# Shaping a minibinder against a bacterial thioredoxin-like protein

The target, a bacterial thioredoxin-like fold domain-containing protein: MKKVQVLGSGCPRCQQVAVNAAEAAEAMGVEVDIEKVSRPTDIAKFGVMFTPGLAVEGEVVCAGRIPSVEEIKGWLGG

The starting design, a minibinder of 92 residues: SLLRQIEAVERQVRERQRRVEAMSPEEVRRQFARSLAQARAFARAAGIDESEVLDVWERSFKKAPPEEQREELRYFLKVMLLMAAYARKKLQ

Structure prediction before any mutation:
Amino acid sequence: MKKVQVLGSGCPRCQQVAVNAAEAAEAMGVEVDIEKVSRPTDIAKFGVMFTPGLAVEGEVVCAGRIPSVEEIKGWLGG
Amino acid sequence: SLLRQIEAVERQVRERQRRVEAMSPEEVRRQFARSLAQARAFARAAGIDESEVLDVWERSFKKAPPEEQREELRYFLKVMLLMAAYARKKLQ
Repeated sequence: MKKVQVLGSGCPRCQQVAVNAAEAAEAMGVEVDIEKVSRPTDIAKFGVMFTPGLAVEGEVVCAGRIPSVEEIKGWLGG
Repeated sequence: SLLRQIEAVERQVRERQRRVEAMSPEEVRRQFARSLAQARAFARAAGIDESEVLDVWERSFKKAPPEEQREELRYFLKVMLLMAAYARKKLQ
């Protein structure tokens, strides 16, 4: 099971990132644990200031935009 | 100029970082308020539209108990350096 972190305050953009991540995981048949990271200090520990963000196994793969389902599939498969 | 503003932010933030562990709880609160105001003004000057993020920081700091507010300030100062680095890259 891969850990995926959605970095953001829970706004609609951040929710869309979580939806896209869940869709990508389902399409690949991969189990993921989607954690929502909303505390500013916790988000800052990832080294980003722009939200929404996405991290896979703690490594930031995207910040400041909503990644596509296809992009996320690439990061989950790597 | 924007470059001078970037340099001022960098200098002032680093000075606060050097002192943050020795600040009293009252000084932590005062320096957070000062830093937040500076970050808002800098974001406007640099064309950075991150007012939502800064509002979240303000709410988080105010809700945090005193023993956690130093950590909030410590990380907020790092975020201000990230803002300055972003603005510096836009000048290139």

The site centers on a target helix bearing P40, T41, A44 and K45, flanked by loops that carry R39 on one side and V48, M49 and F50 on the other. The binder meets it with helices 3 and 4 and a loop. Every structure and binding effect described here is predicted by computation, not measured.

Each design is made from, and compared with, the best one so far, called the template.

## The target helix and the M49–F50 loop

What does E72Y do, on the binder's helix 4?

Result: The edit is predicted to be helpful. E72 forms a salt bridge with target R39 and rests against target T41. Tyrosine keeps the T41 contact and gives up the bridge, but binder E71 now pairs with R39. The binder thus seems to gain a broad ring at the interface without leaving the arginine unpartnered. E72Y joins the template.

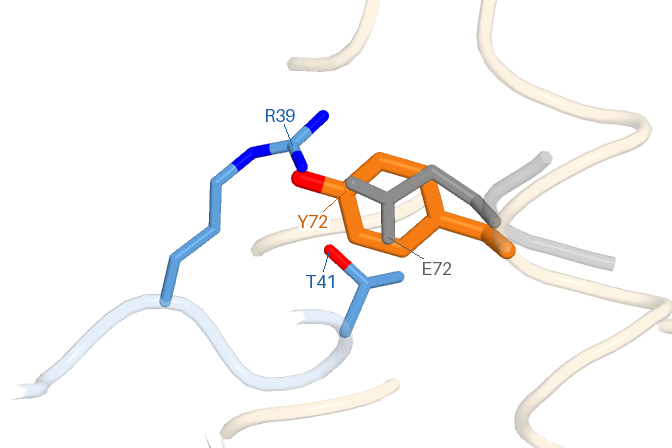
E72Y beside target R39 and T41, with the old side chain in gray, the new one in orange and target residues in blue. Each close-up shows one of several predicted models, with close polar atoms joined by dashes; only those that persist from model to model count as bonds in the text.

How does the design fare with W57K, on helix 3?

Result: W57K is predicted to be very harmful. The tryptophan spans target P40, T41 and A44, whereas the lysine design cannot be placed reliably on the target. A flexible, charged chain is probably a poor substitute for a wide ring over this largely nonpolar patch. W57 stays.

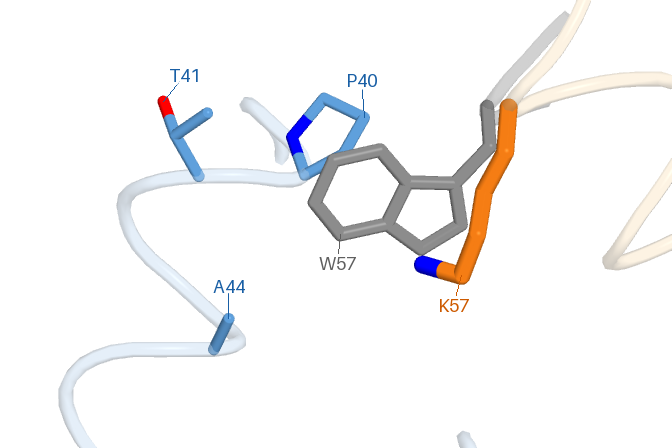
W57K, laid onto the earlier design's pose, with target P40, T41 and A44.

What if V79F puts a larger side chain on helix 4?

Result: The prediction is that it is harmful. V79 only grazes target A44 and M49, and phenylalanine makes fuller contact with M49. That gain does not explain the outcome, though the ring may be too bulky for the space. The template keeps valine.

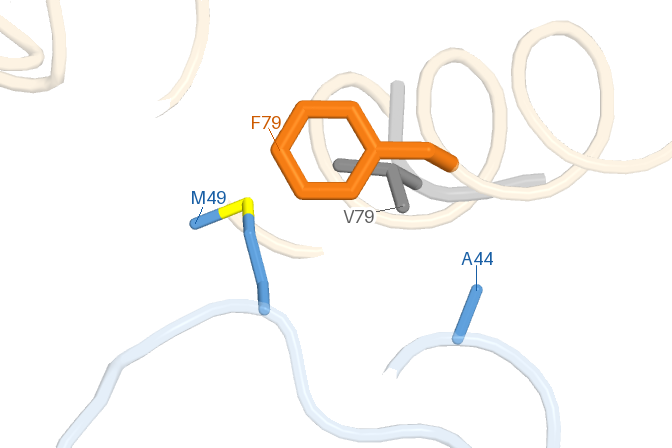
V79F near target A44 and M49.

Farther along helix 4, what comes of Y86H?

Result: This edit is predicted to be harmless, leaving the design about level with the template. Y86 lies against target M49 and F50, while the smaller histidine ring retains only F50. Reaching M49 from here therefore looks dispensable. With no clear gain, the edit is not carried forward.

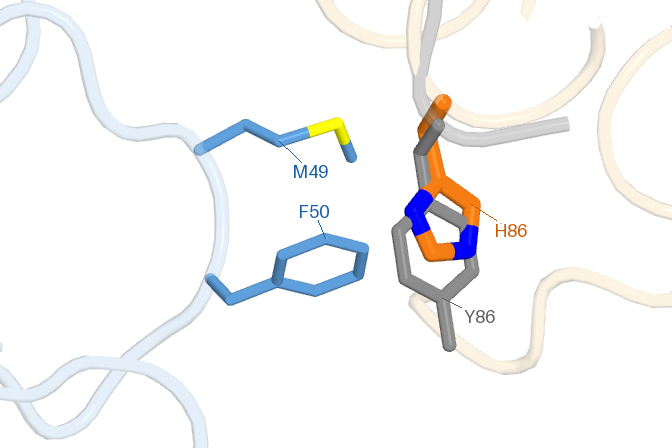
Y86H alongside target M49 and F50.

## Around target P40 and T41

What happens when Y72F removes the tyrosine's hydroxyl?

Result: Y72F is predicted to be harmful. Phenylalanine still meets target T41 and also leans on target R39, so lost contact is not the explanation. The hydroxyl may suit these polar surroundings, although it makes no modelled hydrogen bond to the target in the template. Y72 remains.

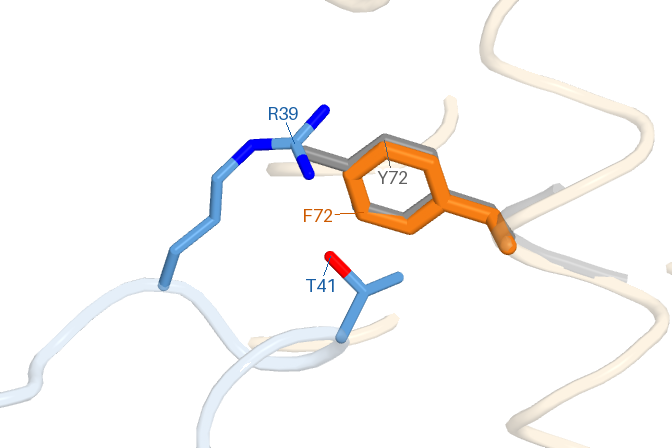
Y72F with target R39 and T41.

What is the effect of V56Y, on helix 3?

Result: Tyrosine here is predicted to be helpful. Valine makes only light contact with target S9 and P40. The longer side chain settles against both and forms a hydrogen bond to the backbone of target S38, while binder Y72 gains contact with P40. The likely benefit is a closer fit around the proline, with a polar anchor beside it. The template now carries V56Y/E72Y.

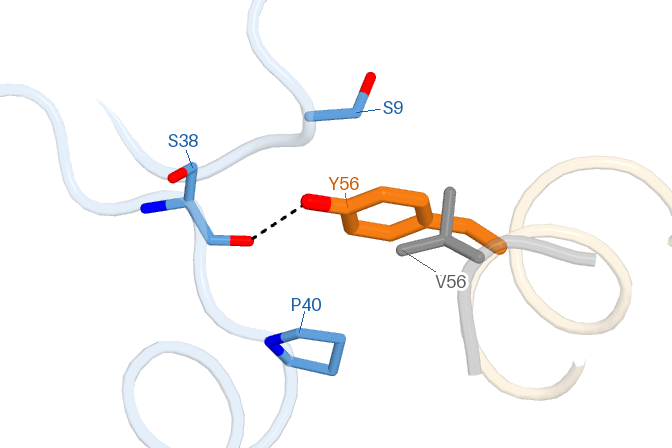
V56Y among target S9, S38 and P40.

Next door, how does W57L turn out?

Result: It is predicted to be very harmful. Where tryptophan covers target P40, T41 and A44, leucine yields no dependable model of the complex. Since leucine is nonpolar too, hydrophobic character alone appears insufficient, and the ring's size or flatness probably matters. The edit is dropped.

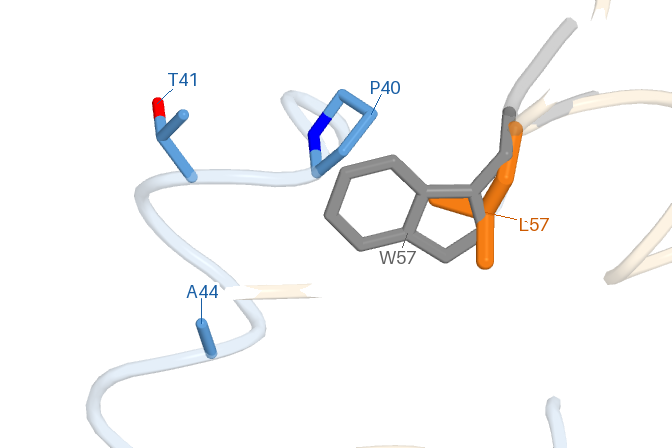
W57L with target P40, T41 and A44.

What follows from Y72T, which puts a hydroxyl on a short side chain?

Result: A strongly harmful effect is predicted. Y72 sits against target P40 and T41 in this template, but the threonine design has no trustworthy bound arrangement to inspect. Presumably a hydroxyl so close to the backbone cannot replace the reach and surface of the ring. Tyrosine is retained.

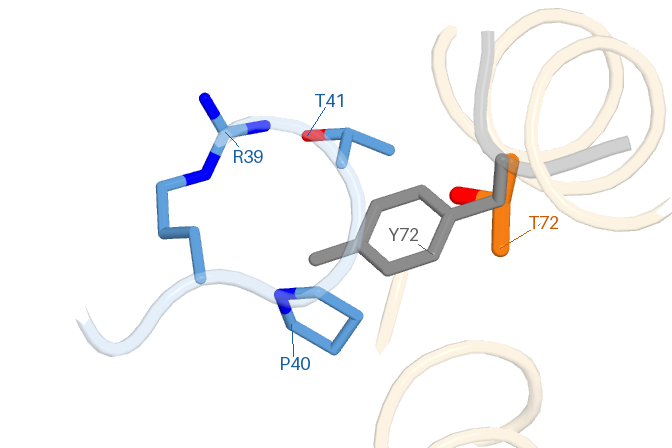
Y72T with target R39, P40 and T41.

What does Y56A do on helix 3?

Result: Y56A is predicted to be very harmful. Alanine only brushes target P40, losing the contact with target S9 and the hydrogen bond to target S38. Binder Y72 gains a hydrogen bond to target R39 but leaves P40, and binder E71 comes away from target T41. Y56 thus seems to support the fit of helix 4 as well as making its own contacts, and it stays.

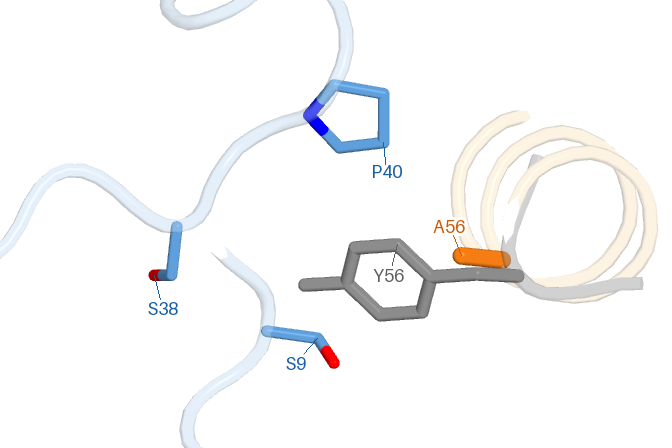
Y56A near target S9, S38 and P40.

How does the interface respond to W57I?

Result: Isoleucine is predicted to be very harmful. No convincing complex emerges once tryptophan is taken off target P40, T41 and A44. With lysine, leucine and isoleucine all faring alike, the simplest inference is that this patch needs a broad, flat face that none of them offers. The template is unchanged.

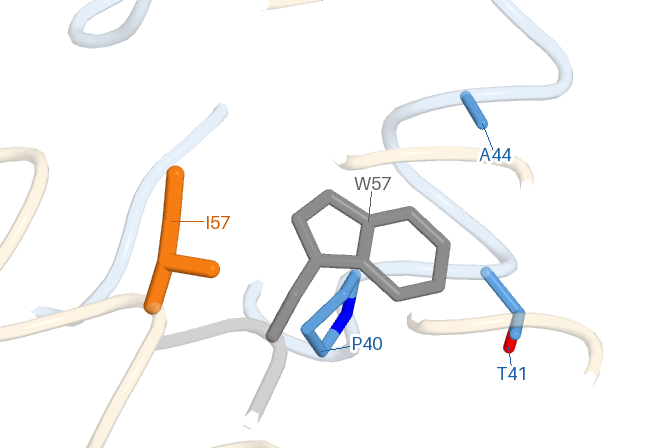
W57I with target P40, T41 and A44.

What about an amide on helix 4, with Y72N?

Result: The edit is predicted to be strongly harmful. Tyrosine lies against target P40 and T41, whereas asparagine scarcely reaches T41, and binder E71 loses its own T41 contact. Like threonine, asparagine is probably too small to fill this position. Y72 is kept.

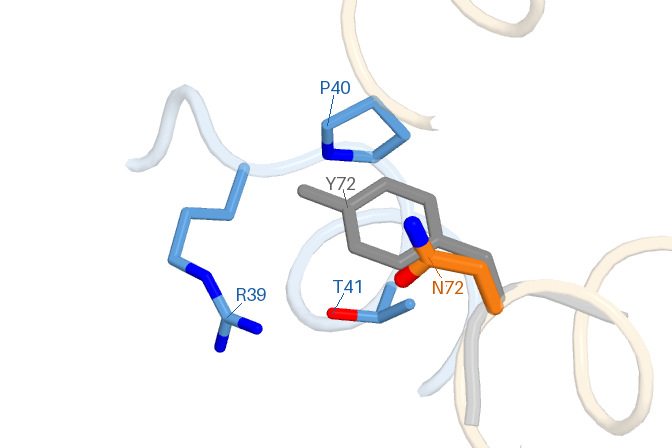
Y72N beside target R39, P40 and T41.

## The flanks of the site

What happens with Y75L, about a turn farther along helix 4?

Result: Leucine is predicted to be harmful here. Y75 contacts target T41, A44 and K45, and leucine keeps T41 and K45 but misses A44. Binder E71 also parts from T41, and binder Y72 from target P40. The cost may lie in this loosening of the neighbors more than in the local change. The edit is set aside.

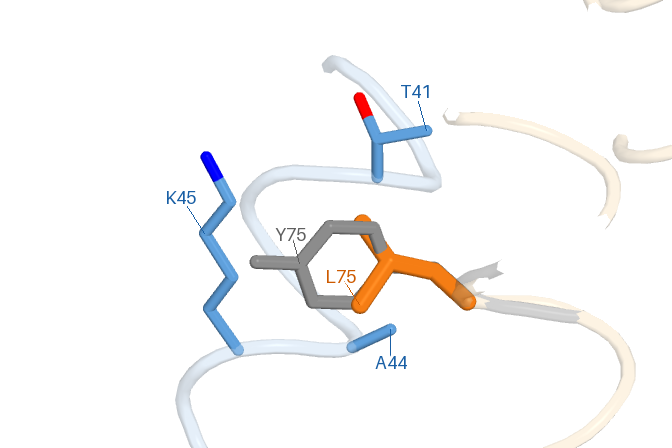
Y75L against target T41, A44 and K45.

In the binder's loop, what does E50V do?

Result: E50V is predicted to be helpful. Both glutamate and valine rest on target F50, so the partner is the same and only the chemistry differs. A small hydrocarbon side chain plausibly suits a phenyl ring better than a carboxylate, which is costly to shield from water. The template becomes E50V/V56Y/E72Y.

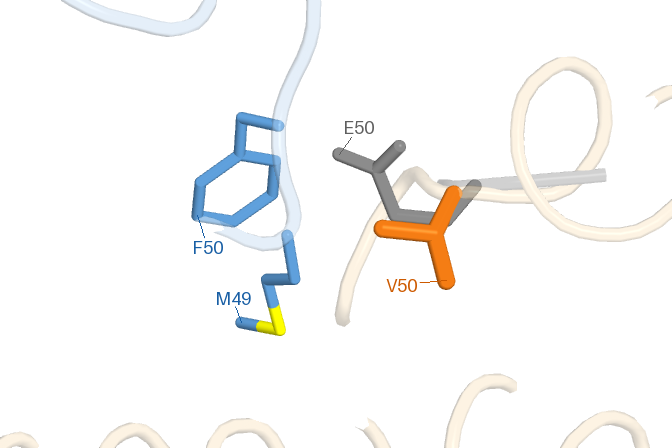
Binder edit E50V next to target M49 and F50.

How does a negative charge on helix 4 fare, with Y75E?

Result: The change is predicted to be harmless, with about the same standing as the template. Glutamate keeps tyrosine's contacts with target T41 and K45 but not A44, and binder E71 ends up near the like-charged target D42. Leucine also misses A44, so that loss alone is unlikely to explain Y75L. Glutamate leaves the neighbors' packing intact and may suit the positive K45, though no salt bridge appears between the two. The template keeps Y75.

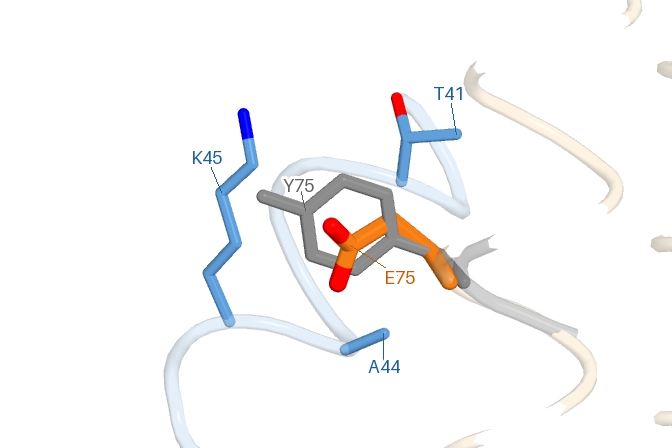
Y75E against target T41, A44 and K45.

What comes of Y86I, which trades a ring for a branched chain?

Result: Y86I is predicted to be harmful. Isoleucine touches target M49 and F50, just as tyrosine does. Binder V50 and V79 gain contact with M49, while binder L82 loses target G47. These shifts give no clear explanation, but since histidine is tolerated, a flat ring may fit better against F50. Y86 stays.

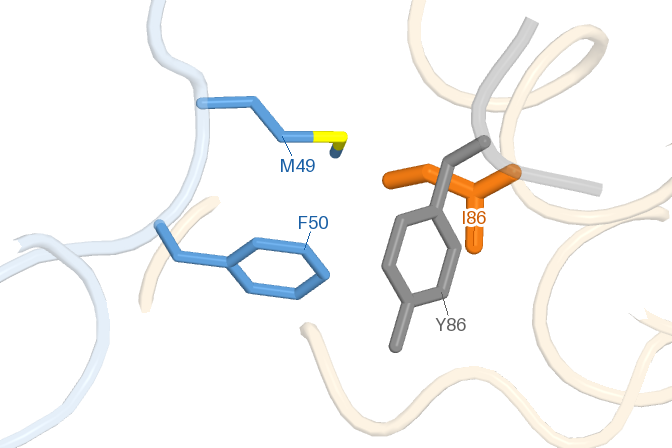
Y86I alongside target M49 and F50.

What does Y56A do now that the template includes E50V?

Result: It is again predicted to be very harmful. The contact with target S9 and the hydrogen bond to target S38 disappear, and alanine hardly reaches target P40. As before, binder Y72 exchanges its P40 contact for a hydrogen bond to target R39, and binder E71 leaves target T41. The loop edit apparently cannot make up for these losses, so Y56 is retained.

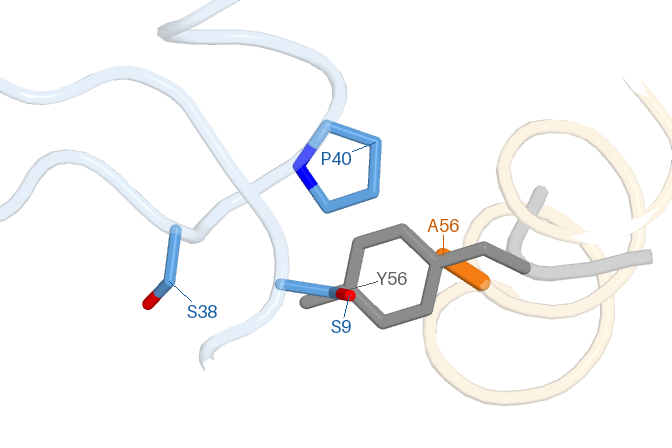
Y56A with target S9, S38 and P40.

## The whole interface

The best design overall is E50V/V56Y/E72Y. It is predicted to be far better than the start, and its interface is modelled with confidence.

Its sequence: SLLRQIEAVERQVRERQRRVEAMSPEEVRRQFARSLAQARAFARAAGIDVSEVLDYWERSFKKAPPEEQREYLRYFLKVMLLMAAYARKKLQ

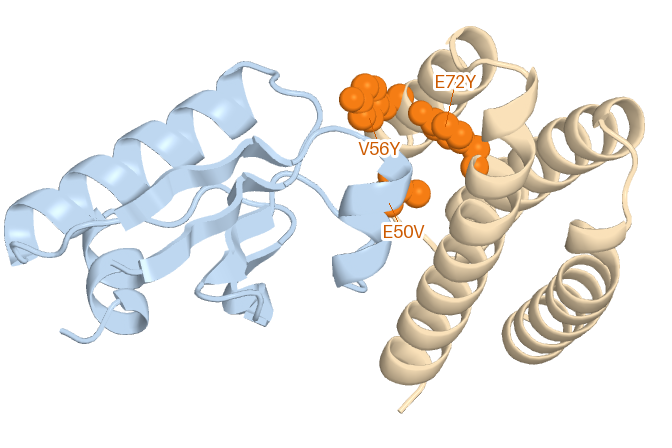
The whole final complex, with the target in pale blue, the binder in pale orange and the side chains changed by E50V/V56Y/E72Y as orange spheres.

What does this target want from a binder?

Above all, the predictions favor large aromatic side chains around target P40 and T41. Binder W57 covers these and target A44, Y56 reaches target S9 and bonds to the backbone of target S38, and Y72 closes in from helix 4. Binder S60 adds contact with the proline, while E68 and E71 pair with target R39.

At the target's G47–F50 loop, the predictions favor mostly nonpolar partners. Binder I48 and V50 meet target F50, binder L82 and M83 meet target M49, and Y86 touches both. Valine is preferred to glutamate at binder position 50. There is some latitude at binder position 86, which accepts a histidine ring, and at position 75, which accepts glutamate beside target K45.

The predictions weigh most heavily against smaller, nonaromatic side chains at binder positions 56, 57 and 72. They also disfavor phenylalanine at 72 or 79, leucine at 75 and isoleucine at 86. Extra contact or hydrophobicity is therefore not enough in these models, and each side chain needs a shape and polarity that match its own patch of the target.